Mutations in a nanobody designed against a WYL domain-containing protein

The target is a WYL domain-containing protein from Bacillaceae.

Target sequence: MNDLLRSMREQIPIDIIYVSNKNIFTKRRILVKSMGEQLIRAYCFNRKLYRTFKKEQILSTQLVYQSQRSS

Starting nanobody, numbered sequentially rather than by an antibody scheme: QVQLVESGGGLVQAGGSLTLSCVASGRTFFLDVMGWFRQAPGKEREFVAAIDIGDGSTNYADSVKGRFTISRDDAKNTVYLQMNSLKPEETAVYYCAAGLNDDADPDPSDYDYWGQGTQVTVSS

In silico complex, binder last:
Amino acid sequence: MNDLLRSMREQIPIDIIYVSNKNIFTKRRILVKSMGEQLIRAYCFNRKLYRTFKKEQILSTQLVYQSQRSS
Amino acid sequence: QVQLVESGGGLVQAGGSLTLSCVASGRTFFLDVMGWFRQAPGKEREFVAAIDIGDGSTNYADSVKGRFTISRDDAKNTVYLQMNSLKPEETAVYYCAAGLNDDADPDPSDYDYWGQGTQVTVSS
Repeated sequence: MNDLLRSMREQIPIDIIYVSNKNIFTKRRILVKSMGEQLIRAYCFNRKLYRTFKKEQILSTQLVYQSQRSS
Repeated sequence: QVQLVESGGGLVQAGGSLTLSCVASGRTFFLDVMGWFRQAPGKEREFVAAIDIGDGSTNYADSVKGRFTISRDDAKNTVYLQMNSLKPEETAVYYCAAGLNDDADPDPSDYDYWGQGTQVTVSS
């Protein structure tokens, strides 16, 4: 959850695992544009569109930095 | 907080045409898909058509392909269903629905907001 806020504040792309209402899991690369209590609005790089995600259906997050390194 | 209001229903003879409208109001900024479902007496609610707000792609039930067209007025948060060559078995309450993130999807569980419905009656 804190990673989503950081994506929005710093405009850093974030990878998420999202589960649909039909229990289909997808990896999405998004850039968070706005955040409410239960919803986020983000640019989805996979779809090249703005999409709305339910926070409760985001299973994991990982910020994407230009010079990513394993720790 | 999204409200959907359908209009355009009514009585039409078989082979005739109707256009349904659905106006979305409230926090519509978050909507990704809008569509139409229908429910005839004694039957389950069934998918008719949907349109993706972002890219305009459409999906239609097989029973209406070639006769029905879904479209959107980008400026007015309004979705239309043009129904041509109507059949008596298409008599139903038609519901507007809207959803988040998913594609123009035939599954009603993927739609978060629903209108109150508009009656379409097709007489022989």

All structures and binding effects described here are predicted by computation, and none is measured.

The first trial takes the starting nanobody as its baseline and changes phenylalanine 29 to isoleucine, aspartate 32 to serine and asparagine 101 to serine. The variant's predicted grip is far looser than before. In the baseline, Phe29 rests against target Arg41, Asp32 forms a salt bridge with that arginine, and Asn101 hydrogen-bonds to target Arg28. The lost charge at position 32 is a plausible cause, but the variant cannot be placed reliably on the target, so its contacts are unknown.

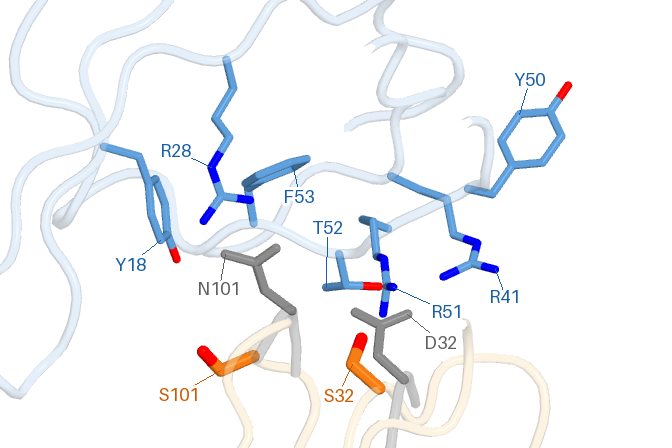
Aspartate 32 to serine and asparagine 101 to serine, with old side chains in gray, new ones in orange, and target residues including Arg28, Arg41 and Arg51 in blue. These views use one predicted model apiece and draw its polar contacts as dashes; some don't hold up in repeat predictions, and the text doesn't count them.

The second trial changes phenylalanine 29 to glutamine, phenylalanine 30 to asparagine and aspartate 52 to isoleucine. Predicted binding suffers badly, and no dependable arrangement of the complex emerges. The baseline's Phe30 lies against target Leu39, Arg41 and Thr52, while its Asp52 pairs with target Arg47 and Arg51. The variant probably gives up both aromatic packing and charge complementarity.

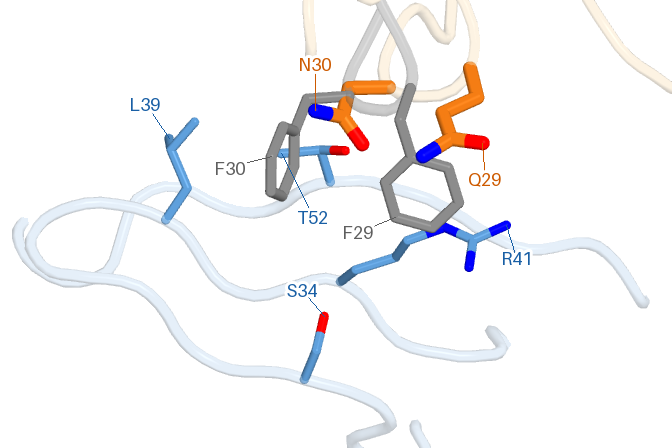
Phenylalanine 30 to asparagine and phenylalanine 29 to glutamine, beside target Ser34, Leu39, Arg41 and Thr52.

When the third trial introduces asparagine 101 to serine, aspartate 102 to phenylalanine and aspartate 110 to glycine, modelled binding is greatly weakened. In the baseline, Asp102 makes a backbone hydrogen bond to target Arg51, and Asp110 forms a salt bridge with target Lys22. Removing acids from the CDR3 loop may reduce its attraction to this basic surface, though the new contacts are too uncertain to tell.

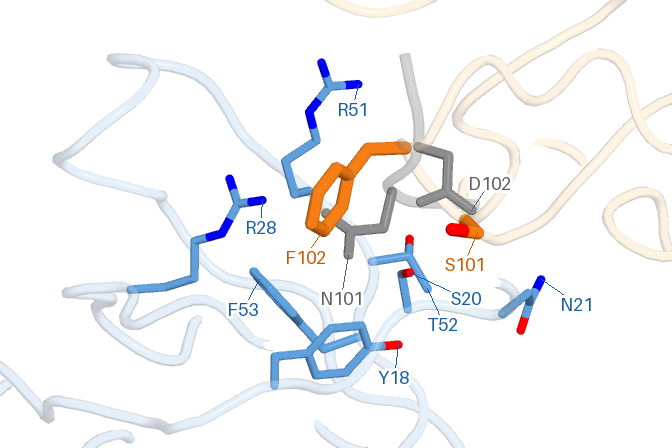
Aspartate 102 to phenylalanine and asparagine 101 to serine, near target Arg28, Arg51 and Phe53.

The fourth trial combines aspartate 55 to phenylalanine, aspartate 110 to proline and aspartate 112 to glutamate. The computed hold on the target is much looser. The original aspartates pair with target Arg47, Lys22 and Lys54, respectively. Only the glutamate preserves a charge, and proline also restricts the backbone. With no trustworthy model of the complex, these effects cannot be separated.

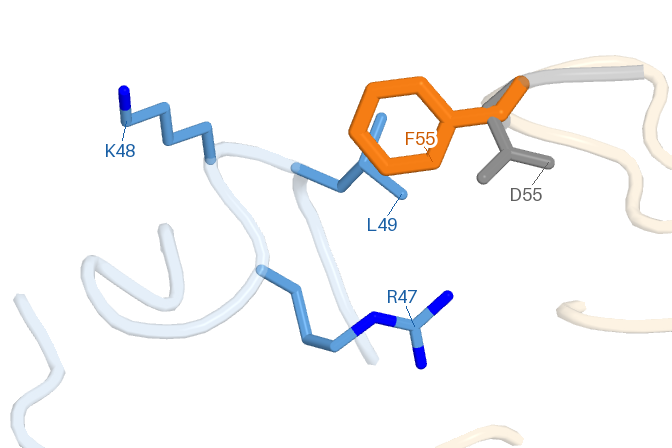
Aspartate 55 to phenylalanine, overlaid on the baseline's pose beside target Arg47, Lys48 and Leu49.

In the fifth trial, with leucine 31 to glutamine, aspartate 32 to threonine and aspartate 55 to valine, predicted binding suffers severely. The binder's Leu31 only grazes target Arg41, but its Asp32 and Asp55 form salt bridges with target Arg41 and Arg47. Neutral, branched side chains cannot replace those pairings, which may be why the variant finds no convincing position.

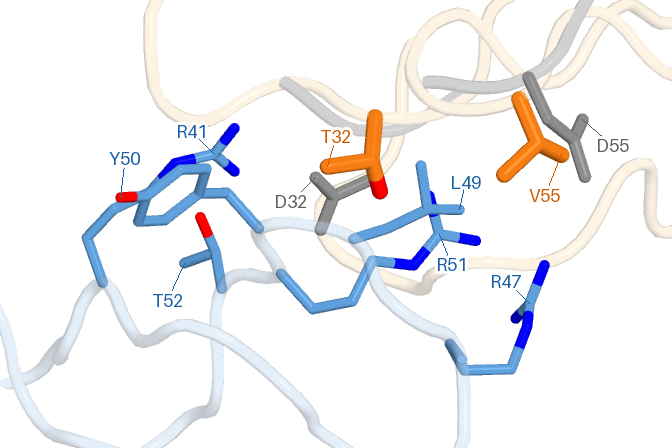
Aspartate 32 to threonine and aspartate 55 to valine, overlaid on the baseline's pose near target Arg41, Arg47, Leu49 and Arg51.

When phenylalanine 29 to methionine, asparagine 101 to arginine and aspartate 107 to glycine enter in the sixth trial, expected binding is sharply weakened. The baseline's Asn101 touches target Arg28 and Phe53, and its Asp107 lies against target Lys22. An arginine could meet crowding and repulsion here, while glycine leaves nothing to face the lysine. The variant's placement is unresolved, and the starting nanobody remains the baseline.

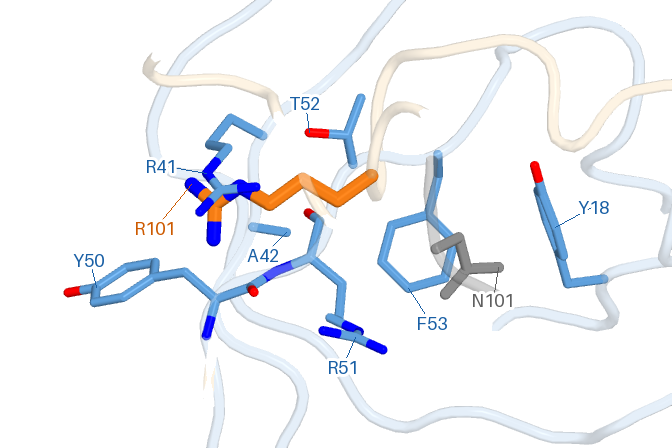
Asparagine 101 to arginine, overlaid on the baseline's pose among target Tyr18, Arg41, Arg51 and Phe53.

The seventh trial changes aspartate 52 to glutamate, leucine 100 to phenylalanine and aspartate 105 to glutamate. The predicted grip is looser than before. Phe100 meets the same target residues as the leucine, Leu39, Thr52 and Lys54, and Glu105 keeps the pairing with target Lys22. Glu52, however, holds target Arg51 without Arg47, and the binder's Asp55 loses that arginine too. Side-chain length appears to matter even when charge is conserved.

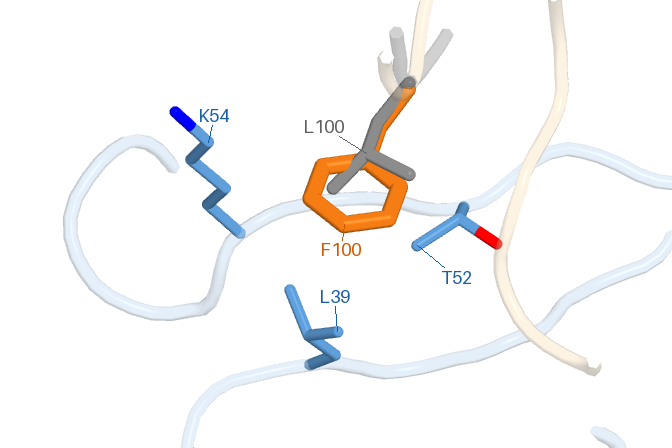
Leucine 100 to phenylalanine, with target Leu39, Thr52 and Lys54.

With the eighth trial's phenylalanine 30 to proline, glycine 54 to leucine and aspartate 110 to glutamate, modelled binding suffers. Pro30 keeps a backbone hydrogen bond to target Thr52 but no longer packs against it or Leu39. The binder's Phe29 gains contact with target Gly36, Leu39 and Ile40, its Leu54 leans on target Arg51, and its Glu110 trades the salt bridge with target Lys22 for hydrogen bonds to Ser20 and Asn21. These gains seemingly fail to offset the lost ring and ion pair.

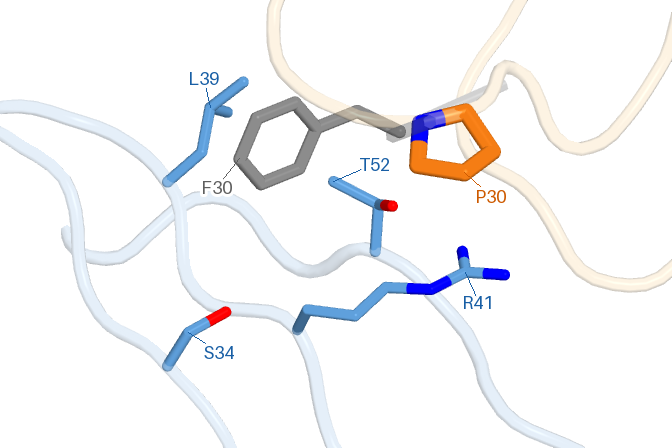
Phenylalanine 30 to proline, with target Ser34, Leu39, Arg41 and Thr52.

When the ninth trial introduces phenylalanine 29 to isoleucine, phenylalanine 30 to tryptophan and leucine 100 to tyrosine, predicted binding is improved. Trp30 retains the phenylalanine's contacts, extends over target Ser34, Met35 and Ile40, and adds a backbone hydrogen bond to target Arg41. Ile29 only brushes that arginine, and Tyr100 keeps target Leu39 and Thr52 while releasing Lys54. The broad indole is the likeliest source of the gain, though it is not tested alone. All three mutations enter the baseline.

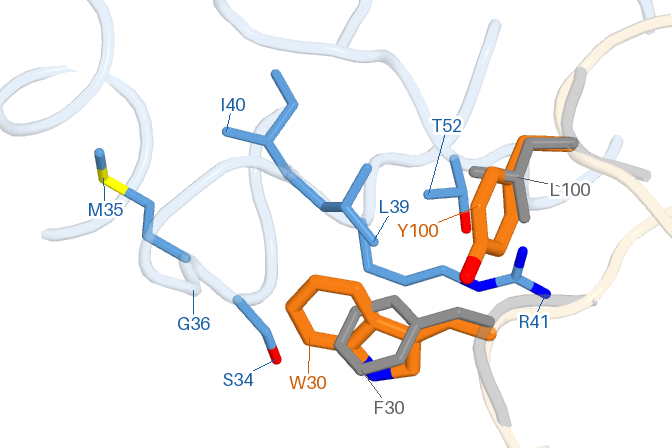
Phenylalanine 30 to tryptophan and leucine 100 to tyrosine, with target Ser34, Met35, Leu39, Ile40, Arg41 and Thr52.

The tenth trial changes isoleucine 29 to threonine, asparagine 101 to histidine and aspartate 112 to isoleucine. The computed grip loosens. Thr29 gains a backbone hydrogen bond to target Arg41, but His101 loses target Arg28 and Phe53, and Ile112 cannot pair with target Lys54. Elsewhere in the binder, Asp32 and Asp102 gain salt bridges while Asp103, Ser109 and Asp110 lose contacts. A less secure CDR3 may outweigh the gains.

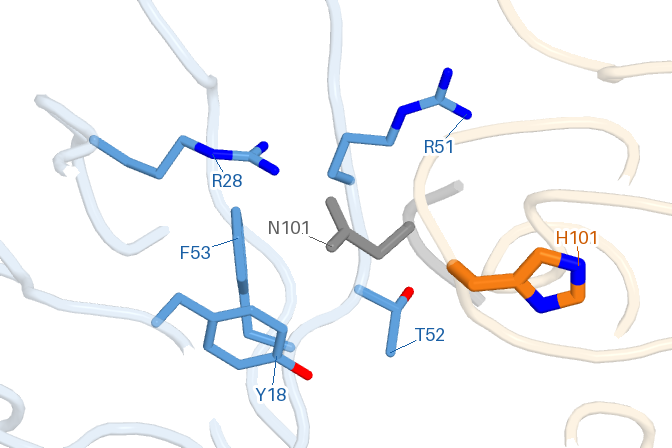
Asparagine 101 to histidine, near target Arg28, Arg51 and Phe53.

In the eleventh trial, with tryptophan 30 to tyrosine, leucine 31 to phenylalanine and aspartate 112 to asparagine, expected binding suffers heavily. Tyrosine offers less surface than tryptophan to the target patch around Met35 and Leu39, and asparagine lacks the charge that paired with target Lys54. Either loss, or the added bulk at position 31, could contribute, but the complex is too poorly defined to show which.

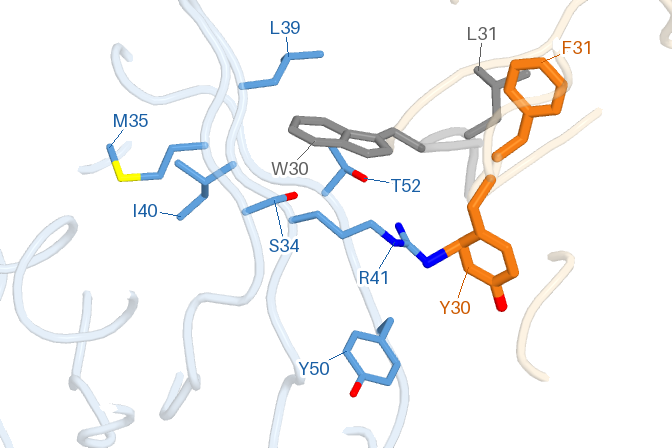
Tryptophan 30 to tyrosine and leucine 31 to phenylalanine, with target Met35, Leu39, Arg41 and Tyr50.

When isoleucine 29 to glutamate, isoleucine 53 to leucine and aspartate 103 to glutamate are introduced in the twelfth trial, modelled binding is improved. The contacts do not explain this. Glu29 skims target Arg41 much as isoleucine did, position 53 still makes no lasting contact, and Glu103 gives up the aspartate's salt bridges with target Arg47 and Arg51. The variant becomes the baseline.

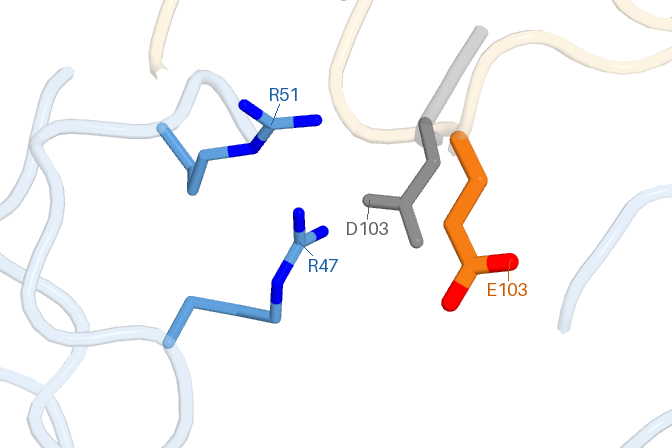
Aspartate 103 to glutamate, beside target Arg47 and Arg51.

The thirteenth trial changes leucine 31 to phenylalanine, aspartate 32 to glutamate and aspartate 110 to asparagine. The predicted hold is far looser, with no reliable bound position. Leu31 and Asp110 make only marginal contact in this baseline, whereas Asp32 pairs with target Arg41, rests against Arg51 and hydrogen-bonds to the backbone of Thr52. That site may not accommodate a longer acid, although Phe31, also present in the eleventh trial, is another suspect.

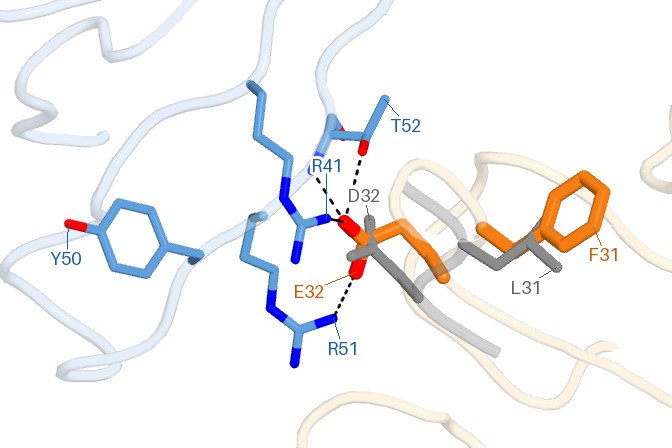
Aspartate 32 to glutamate and leucine 31 to phenylalanine, with target Arg41, Tyr50, Arg51 and Thr52.

With the fourteenth trial's valine 33 to isoleucine, asparagine 101 to alanine and aspartate 105 to serine, computed binding improves. Position 33 makes no persistent contact either way, Ala101 surrenders target Arg28 and Phe53, and Ser105 drops the salt bridge with target Lys22. The binder's Asp102, however, now packs against target Arg28 and Arg47 and gains a salt bridge with Arg51. A small neighbour may help it settle among these arginines. All three mutations are carried forward.

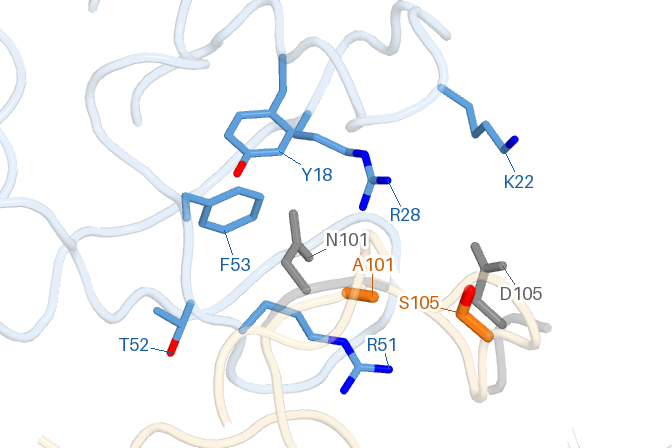
Asparagine 101 to alanine and aspartate 105 to serine, with target Lys22, Arg28, Arg51 and Phe53.

When the fifteenth trial introduces glycine 54 to arginine, aspartate 102 to glutamate and aspartate 107 to proline, predicted binding is weakened. Glu102 keeps its salt bridges but loses the backbone hydrogen bonds to target Arg47 and Arg51, and Pro107 touches target Lys22 without the former ion pair. Arg54 engages target Leu49 and the backbone of Tyr50, yet the binder's Asp32 and Asp52 stop pairing with target Arg51, and its Asp55 with target Arg47. The added positive charge may disturb this network.

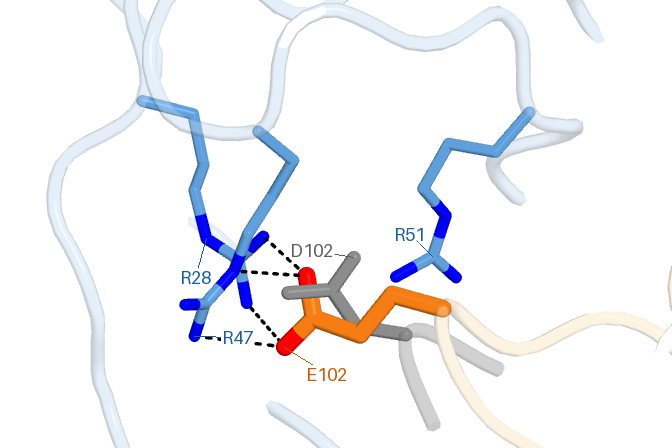
Aspartate 102 to glutamate, among target Arg28, Arg47 and Arg51.

The sixteenth trial changes glutamate 29 to aspartate, tryptophan 30 to aspartate and leucine 31 to threonine. The modelled grip is much looser than before. Asp30 preserves the backbone hydrogen bonds to target Arg41 and Thr52 but none of the tryptophan's packing. Asp29 loses a backbone hydrogen bond that Glu29 makes to target Arg41 in this baseline, and position 31 stays peripheral. Extra negative charge appears to be no substitute for the indole's surface.

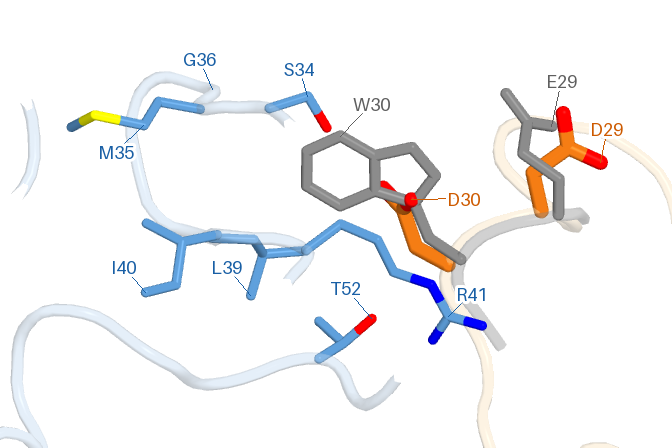
Tryptophan 30 to aspartate and glutamate 29 to aspartate, with target Ser34, Met35, Leu39, Ile40 and Arg41.

In the seventeenth trial, with tyrosine 100 to asparagine, aspartate 102 to glutamate and aspartate 107 to glutamine, predicted binding suffers greatly. Asn100 keeps target Thr52 but no longer reaches Leu39, Glu102 loses target Arg51, and Gln107 cannot form the salt bridge with target Lys22. The binder's Trp30 also loses its backbone hydrogen bond to target Arg41. The losses in packing and polar contact probably add together.

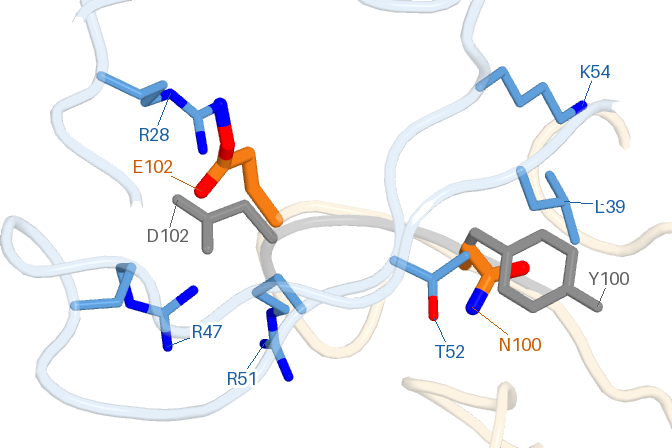
Aspartate 102 to glutamate and tyrosine 100 to asparagine, with target Arg28, Leu39, Arg47, Arg51 and Thr52.

The best design is the baseline set by the fourteenth trial, predicted to bind far better than the starting nanobody. It carries Trp30 and Tyr100 from the ninth trial, Glu29, Leu53 and Glu103 from the twelfth, and Ile33, Ala101 and Ser105 from the fourteenth.

Final sequence: QVQLVESGGGLVQAGGSLTLSCVASGRTEWLDIMGWFRQAPGKEREFVAAIDLGDGSTNYADSVKGRFTISRDDAKNTVYLQMNSLKPEETAVYYCAAGYADEASPDPSDYDYWGQGTQVTVSS

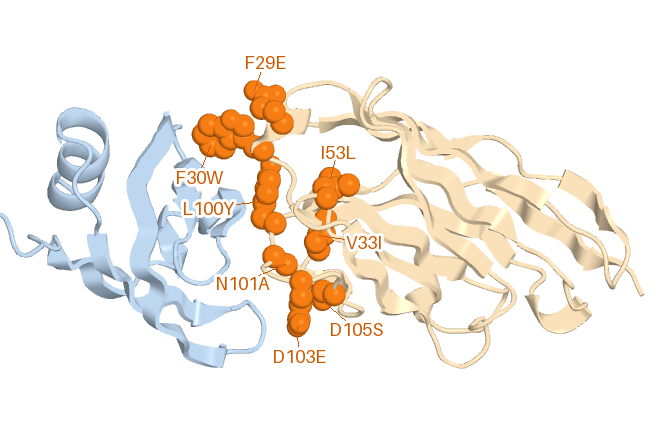
The whole final complex, with the target in pale blue, the binder in pale orange and side chains that differ from the start as orange spheres.

Against this target, the predictions favor large packing side chains surrounded by well-placed acids. Tryptophan at binder position 30 covers target Ser34, Met35, Leu39, Ile40 and Arg41, and tyrosine at 100 meets target Leu39 and Thr52. Aspartates at 32, 52, 55 and 102 engage the target's Arg28, Arg41, Arg47 and Arg51, perhaps helped by a small alanine at 101. Aspartates at 107 and 112 pair with target Lys22 and Lys54, while the binder's Ser109 and Asp110 hydrogen-bond to target Asn21.

The predictions disfavor a smaller residue at 30, a short polar one at 100, replacement of Leu31, and new arginines facing the basic surface. They also disfavor neutralizing the interface aspartates just named, or lengthening them to glutamate where that is tried, whereas the starting salt bridges at 103 and 105 appear dispensable. Because every trial changes several residues together, each of these preferences is an inference from combinations.